# Tuning a minibinder against a bacterial PIN domain

The target is a bacterial PIN domain-containing protein.

Target sequence: MNKLRIILDTNILISGLLLSSSRVGEVFDIVTQNHILLISENTFTEFYLTITKRKFDKYLSFEKRIQFLGQLKAKALLINVIEIIDICRDSKDNKFLELAVSGKADFIVTGDNDLLVLNPFRDIEIITVSDFLNRFT

Starting binder: DLYARKREYKERTAGMTIEERREVFREARAAISRMEDGREKLSEYAALLFIPGLEAEPRDLFEEYLR

The predicted pose of the binder on its target:
Amino acid sequence: MNKLRIILDTNILISGLLLSSSRVGEVFDIVTQNHILLISENTFTEFYLTITKRKFDKYLSFEKRIQFLGQLKAKALLINVIEIIDICRDSKDNKFLELAVSGKADFIVTGDNDLLVLNPFRDIEIITVSDFLNRFT
Amino acid sequence: DLYARKREYKERTAGMTIEERREVFREARAAISRMEDGREKLSEYAALLFIPGLEAEPRDLFEEYLR
Repeated sequence: MNKLRIILDTNILISGLLLSSSRVGEVFDIVTQNHILLISENTFTEFYLTITKRKFDKYLSFEKRIQFLGQLKAKALLINVIEIIDICRDSKDNKFLELAVSGKADFIVTGDNDLLVLNPFRDIEIITVSDFLNRFT
Repeated sequence: DLYARKREYKERTAGMTIEERREVFREARAAISRMEDGREKLSEYAALLFIPGLEAEPRDLFEEYLR
């Protein structure tokens, strides 16, 4: 089996963990079970900051937030980012490109148009959940 | 500050054996477990997960909260 190196953006990670029986949950399961999910310190920190926002208080107990942090850390490969990329107008998205280059990613799965318009970025494909599922299911 | 705490763990554990890093993790986890639930406690756990070279200890923390 040929394992791919895949990045899921923060919203996809959260949605996949919250909605395990959804299409996004299916992406998360395929990536973590059959491939290699990549994270960096910066993308993990963004995930942490996002799940601690008050809008998630009615969906995420303290225990669930710990579960999500632990699941992500346990299921992903932590990449040491060595290249600075400053292409996106929204600087928060550059961290995914930096991770993809340093981690030799095959795919970034995202719904963010600022990333999607860059497809393909070097040898890295930037695709949606629907595109990923159409290819890998 | 999550970044500062992560850097502290990496510096503190530099040069340690895996077993020594496990002891750091266990000691810190015990201290964090006594904190009041909230953002600070989450931040401390998040930083703890970045001690290099540990796999079972982060998994054990996750499994504790499955119960």

All structures and binding outcomes here are computed predictions, with no affinity measurements behind them.

## Helix 1 and the approach to helix 4

The first mutant, K10N, is predicted to bind about as well as the starting design. In binder helix 1, K10 forms a salt bridge with target E41, whereas the shorter, neutral asparagine has no lasting contact. The bridge seems to add little, as is common for ion pairs exposed to water. The starting design remains the running best.

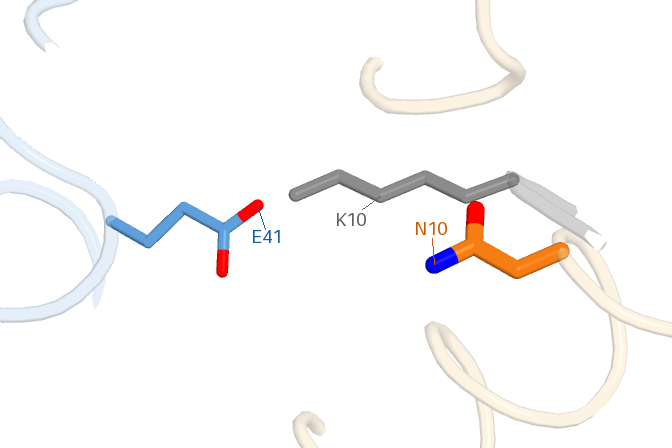
K10N beside target E41, with the old side chain in gray, the new one in orange and target residues in blue. The close-ups each come from a single predicted structure, whose polar contacts are dashed; the text counts only contacts that most of the models share.

Together, K6R and P58I are predicted to boost binding, and both are kept. In helix 1, K6 grazes target E41 and T45, while R6 grazes only T45. In helix 4, P58 has no stable contact, while I58 just reaches target G70 and K73. Elsewhere, binder L49 now meets target G70, binder R59 hydrogen-bonds to the backbone of target A74, and binder Y65 rests against target Q67. Removing a proline may help helix 4 settle, but neither change is tested alone.

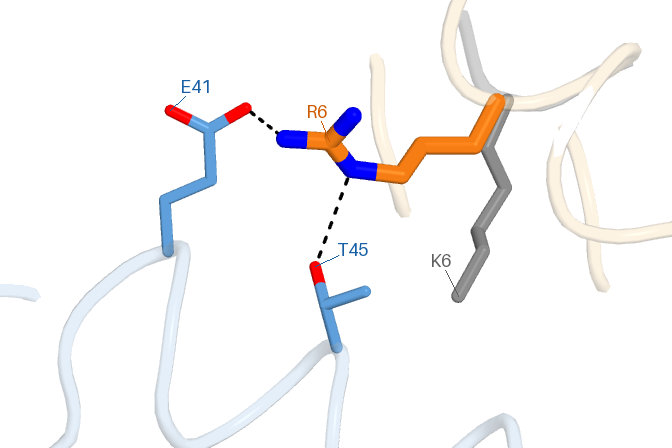
K6R near target E41 and T45, with the old binder overlaid on the new pose.

The E55K mutant is expected to be a stronger binder and becomes the running best. In this binder loop, glutamate only brushes target K73. Lysine lies against target A74 and hydrogen-bonds to the backbone of target A74 and A76. A likely reason for the gain is that lysine can donate hydrogen bonds to the free carbonyls at a helix end, which glutamate cannot.

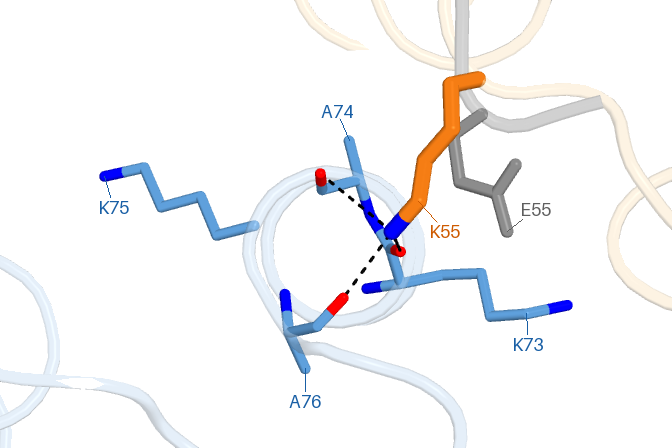
E55K with target K73, A74, K75 and A76.

At the same position, K55F is predicted to diminish binding sharply, so K55 stays. A phenyl ring cannot replace lysine's hydrogen bonds to the target backbone. That may explain the loss, although the mutant has no reliable bound structure to inspect.

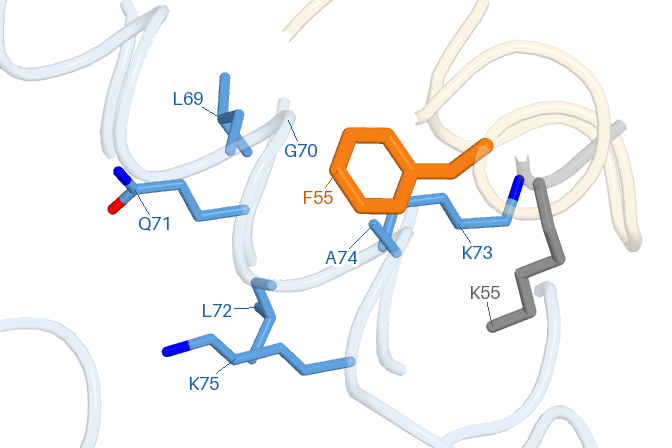
K55F overlaid on the earlier pose, with target L69 through K75.

## Helix 4 and the tail

With F62V and R67Q, the design is expected to be a stronger binder, and both changes carry forward. Binder F62 sits against target I66 and G70, while the smaller valine meets target G70 and Q71. In the tail, binder R67 skims target Q67, and its replacement has no steady partner at this stage.

Farther away, binder Y3 gains contact with target Y48 and a hydrogen bond to target T52. Binder F50 picks up target T45, and binder L49 loses its packing against target K73. The binder may be reseating as a whole, though neither change can be credited separately.

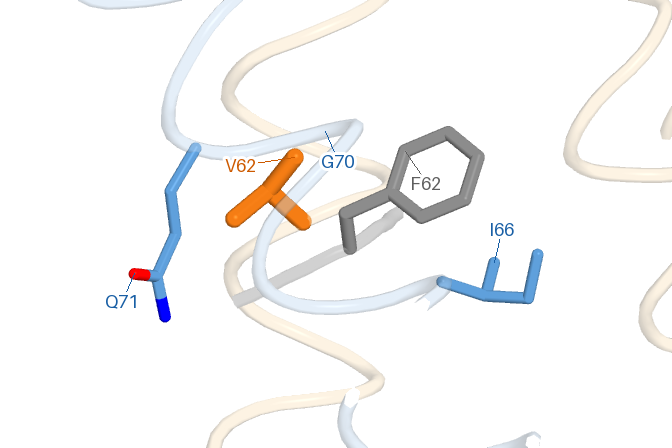
F62V with target I66, G70 and Q71.

## The start of helix 1

L2V with Y3W is predicted to diminish binding greatly, and the pair is dropped. Binder V2 still touches target Y48, as L2 does. Binder Y3 lies against target Y48 and L49 and hydrogen-bonds to target T52, whereas W3 contacts target T45 and L49 without that bond. Binder R6 also loses target Y48. The larger ring may fit poorly, but L2V could share the blame.

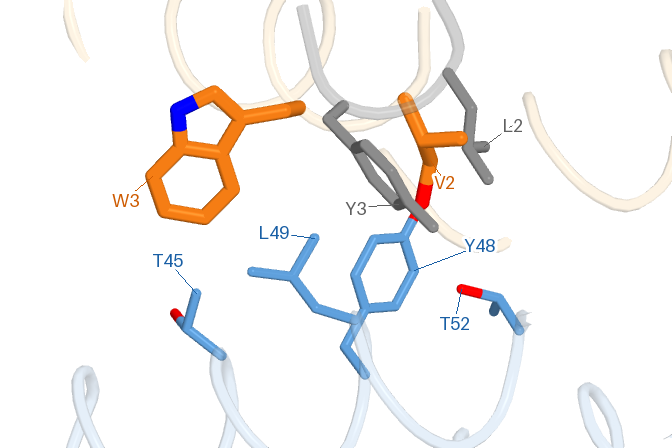
Y3W and L2V with target T45, Y48, L49 and T52.

The single change L2Y gives what is expected to be a much weaker binder, so L2 is retained. Leucine rests on target Y48, and the mutant cannot be placed on the target with confidence. Tyrosine may be too bulky for this spot.

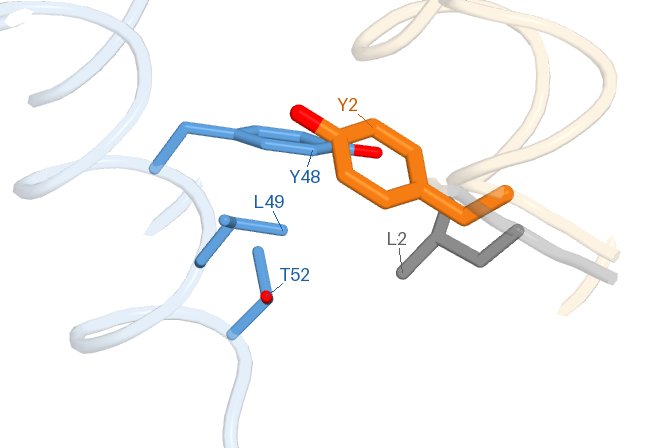
L2Y overlaid on the earlier pose, with target Y48, L49 and T52.

## Helices 1 and 3

Combining Y3F and L42R is predicted to diminish binding severely, and neither is kept. Phenylalanine lacks the hydroxyl that Y3 can offer target T52. In binder helix 3, L42 packs against target F62 and E63, so arginine brings a charge to a partly hydrophobic patch. Either could hurt, and no dependable complex emerges to tell them apart.

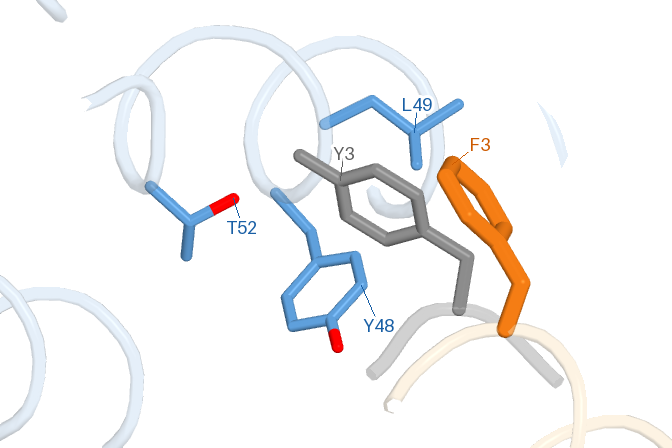
Y3F overlaid on the earlier pose, with target Y48, L49 and T52.

A mutant carrying R39N and F50Y, both in helix 3, is expected to be a far weaker binder and is set aside. Binder R39 forms a salt bridge with target D57 and lies along target R54 and F62, despite the nearby positive charges of target R54 and R65. Binder F50 nestles against target F44, T45 and Y48. The mutant's placement is uncertain, but asparagine cannot form the salt bridge, and tyrosine may bury a hydroxyl without a partner.

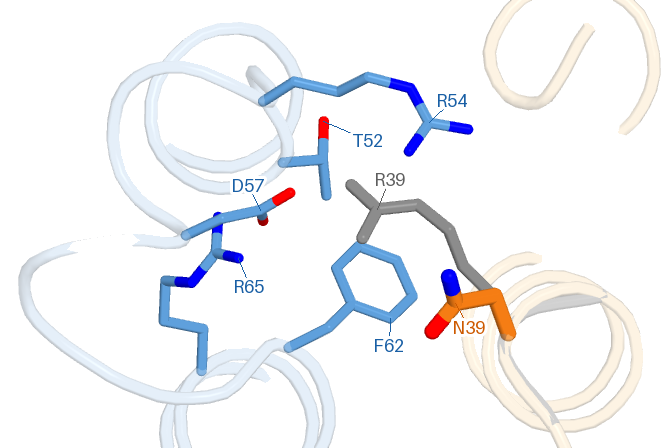
R39N overlaid on the earlier pose, with target T52, R54, D57, F62 and R65.

On its own, Y3M is predicted to diminish binding steeply, leaving the running best unchanged. Methionine touches target T45 and L49 but gives up target Y48 and the hydrogen bond to target T52. Binder R6 also leaves target Y48, gaining a salt bridge with target E41 and a hydrogen bond to target T45. These new polar contacts apparently cannot make up for what is lost.

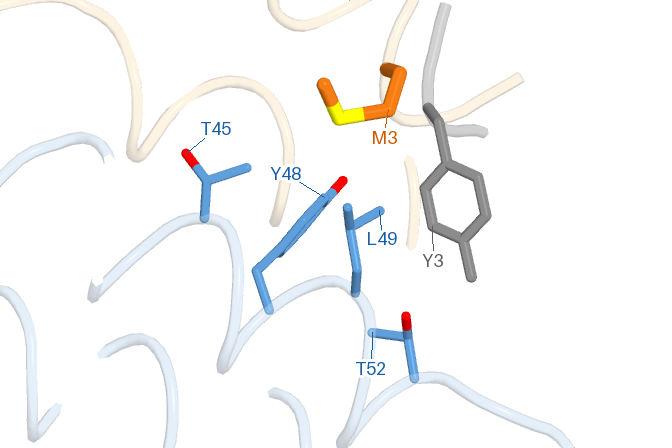
Y3M with target T45, Y48, L49 and T52.

The Y3I mutant is expected to be a much weaker binder, and Y3 stays. Of tyrosine's partners, isoleucine keeps only target L49. Taken with Y3M, this suggests that hydrophobicity alone is not enough, and that the position needs to reach target Y48, target T52 or both.

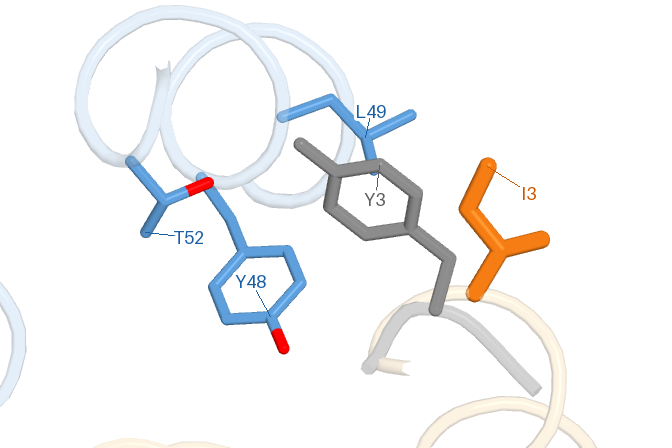
Y3I with target Y48, L49 and T52.

## The rim of the interface

Y65H is predicted to boost binding, and this mutant takes over as the running best. In helix 4, binder Y65 packs against target Q67 and shares a backbone hydrogen bond with it, while histidine makes no persistent contact. Binder L42, meanwhile, gains target I66. The local contacts do not explain the improvement, though a smaller residue here might let helix 3 sit better.

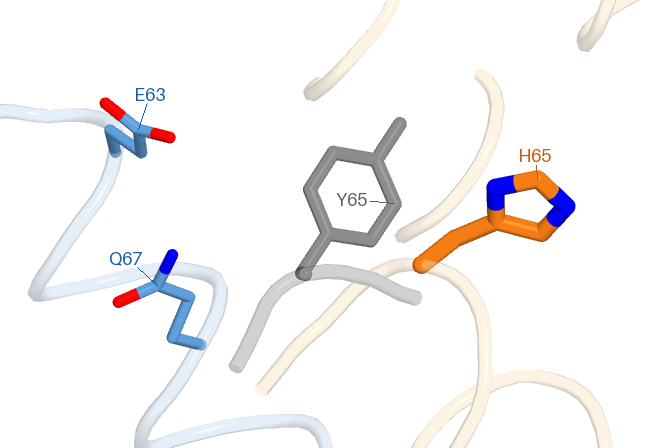
Y65H with target E63 and Q67.

Adding A14S and L54Y yields what is expected to be a far weaker binder, so both are discarded. Neither binder A14 in helix 1 nor binder L54 in a loop has a steady target partner, and the mutant has no trustworthy pose. Contacts offer no explanation, but the binder's own fold may be disturbed.

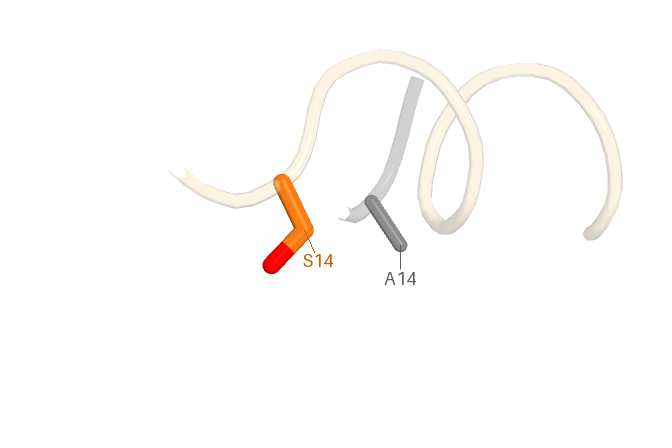
A14S, with no target residue near enough to draw.

## Helix 3 opposite target D57 and F62

The pair R39K and L42P is predicted to diminish binding heavily and is not adopted. Lysine keeps the charge that pairs with target D57, but has less reach than arginine. Proline replaces a leucine that touches target F62, E63 and I66, and it may also distort helix 3. With no reliable complex and neither change isolated, lysine's suitability remains open.

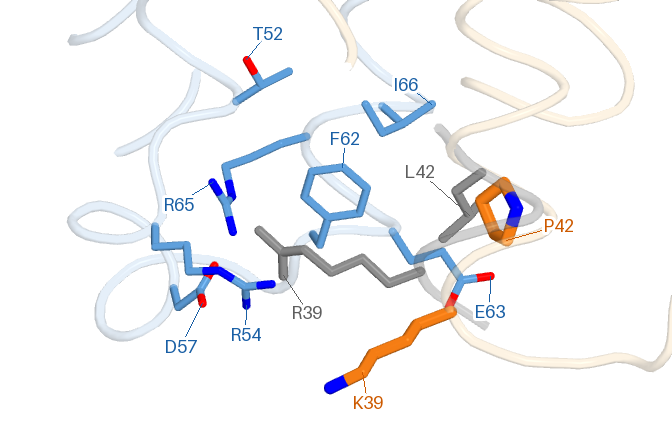
R39K and L42P overlaid on the earlier pose, with target T52, R54, D57, F62, E63, R65 and I66.

With R39L and I58V, the mutant is expected to be a much weaker binder, and the running best stands. Leucine cannot form a salt bridge with target D57, and valine trims a side chain that leans on target K73. Both losses are plausible causes, as the model finds no convincing way to seat this mutant.

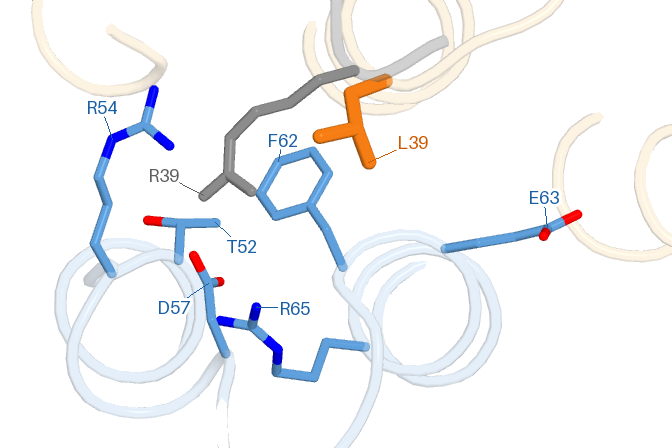
R39L overlaid on the earlier pose, with target T52, R54, D57, F62, E63 and R65.

Y3H plus R39A is predicted to diminish binding markedly, and neither carries forward. Histidine may be too short to span tyrosine's contacts with target Y48, L49 and T52. Alanine lacks both the charge for target D57 and the length to cover target R54 and F62. The bound arrangement is unresolved, as is each change's share of the loss.

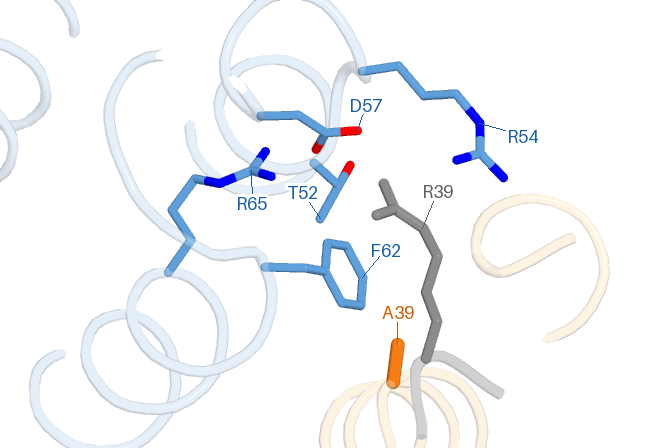
R39A overlaid on the earlier pose, with target T52, R54, D57, F62 and R65.

The single mutant R39Y is expected to be a far weaker binder, so R39 remains. Tyrosine could in principle pack against target F62, but it cannot replace the salt bridge to target D57, and no credible pose results. This mutant isolates position 39 and suggests that arginine's combination of charge and reach matters.

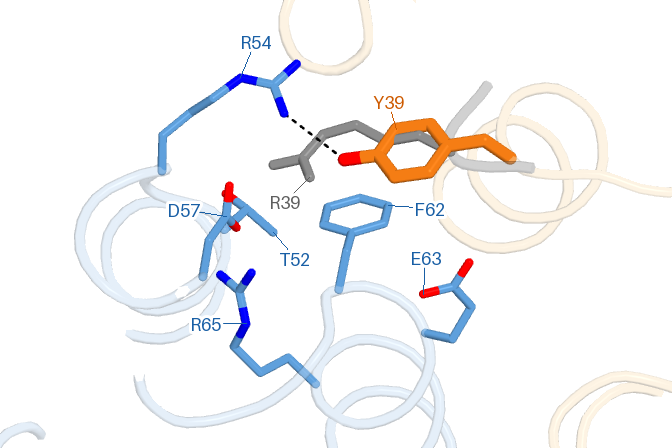
R39Y with target T52, R54, D57, F62, E63 and R65.

## The whole interface

The best design overall carries K6R, E55K, P58I, F62V, Y65H and R67Q. It is expected to be a much stronger binder than the start, and its interface is modelled with confidence.

Final binder: DLYARRREYKERTAGMTIEERREVFREARAAISRMEDGREKLSEYAALLFIPGLKAEIRDLVEEHLQ

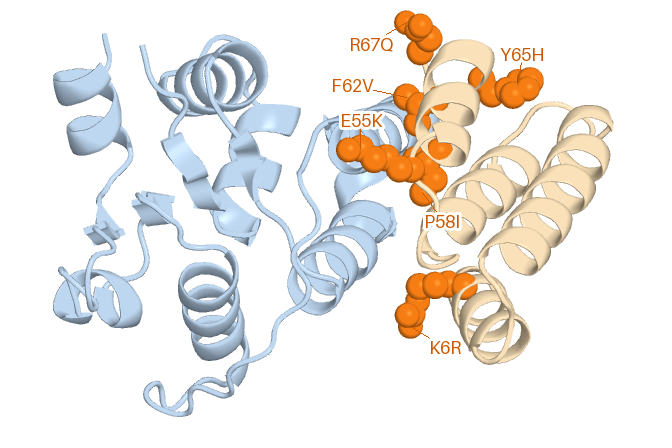
The final complex, with the target in pale blue, the binder in pale orange and side chains that differ from the start as orange spheres.

In binder helix 1, the predictions favor leucine at 2 and tyrosine at 3, which join R6 around target Y48, with Y3 also hydrogen-bonding to target T52. In helix 3, they favor arginine at 39, paired with target D57. The salt bridge from binder K10 appears dispensable.

The modelled center is hydrophobic. Binder L42 and A46 cover target I66, binder L49 meets target F44, L69 and G70, and binder F50 meets target F44, T45 and Y48, though none of these positions is tested alone. Toward helix 4, the predictions favor lysine at 55, even though its contacts do not persist in the final model. Isoleucine at 58 and a compact valine at 62 line target G70 to A74, each having arrived with another change, and histidine is preferred to tyrosine at 65.

The predictions argue against tyrosine at binder positions 2 or 39, methionine or isoleucine at 3, and phenylalanine at 55. On the weaker evidence of paired changes, they also discourage other rings at 3, arginine or proline at 42, and tyrosine at 50.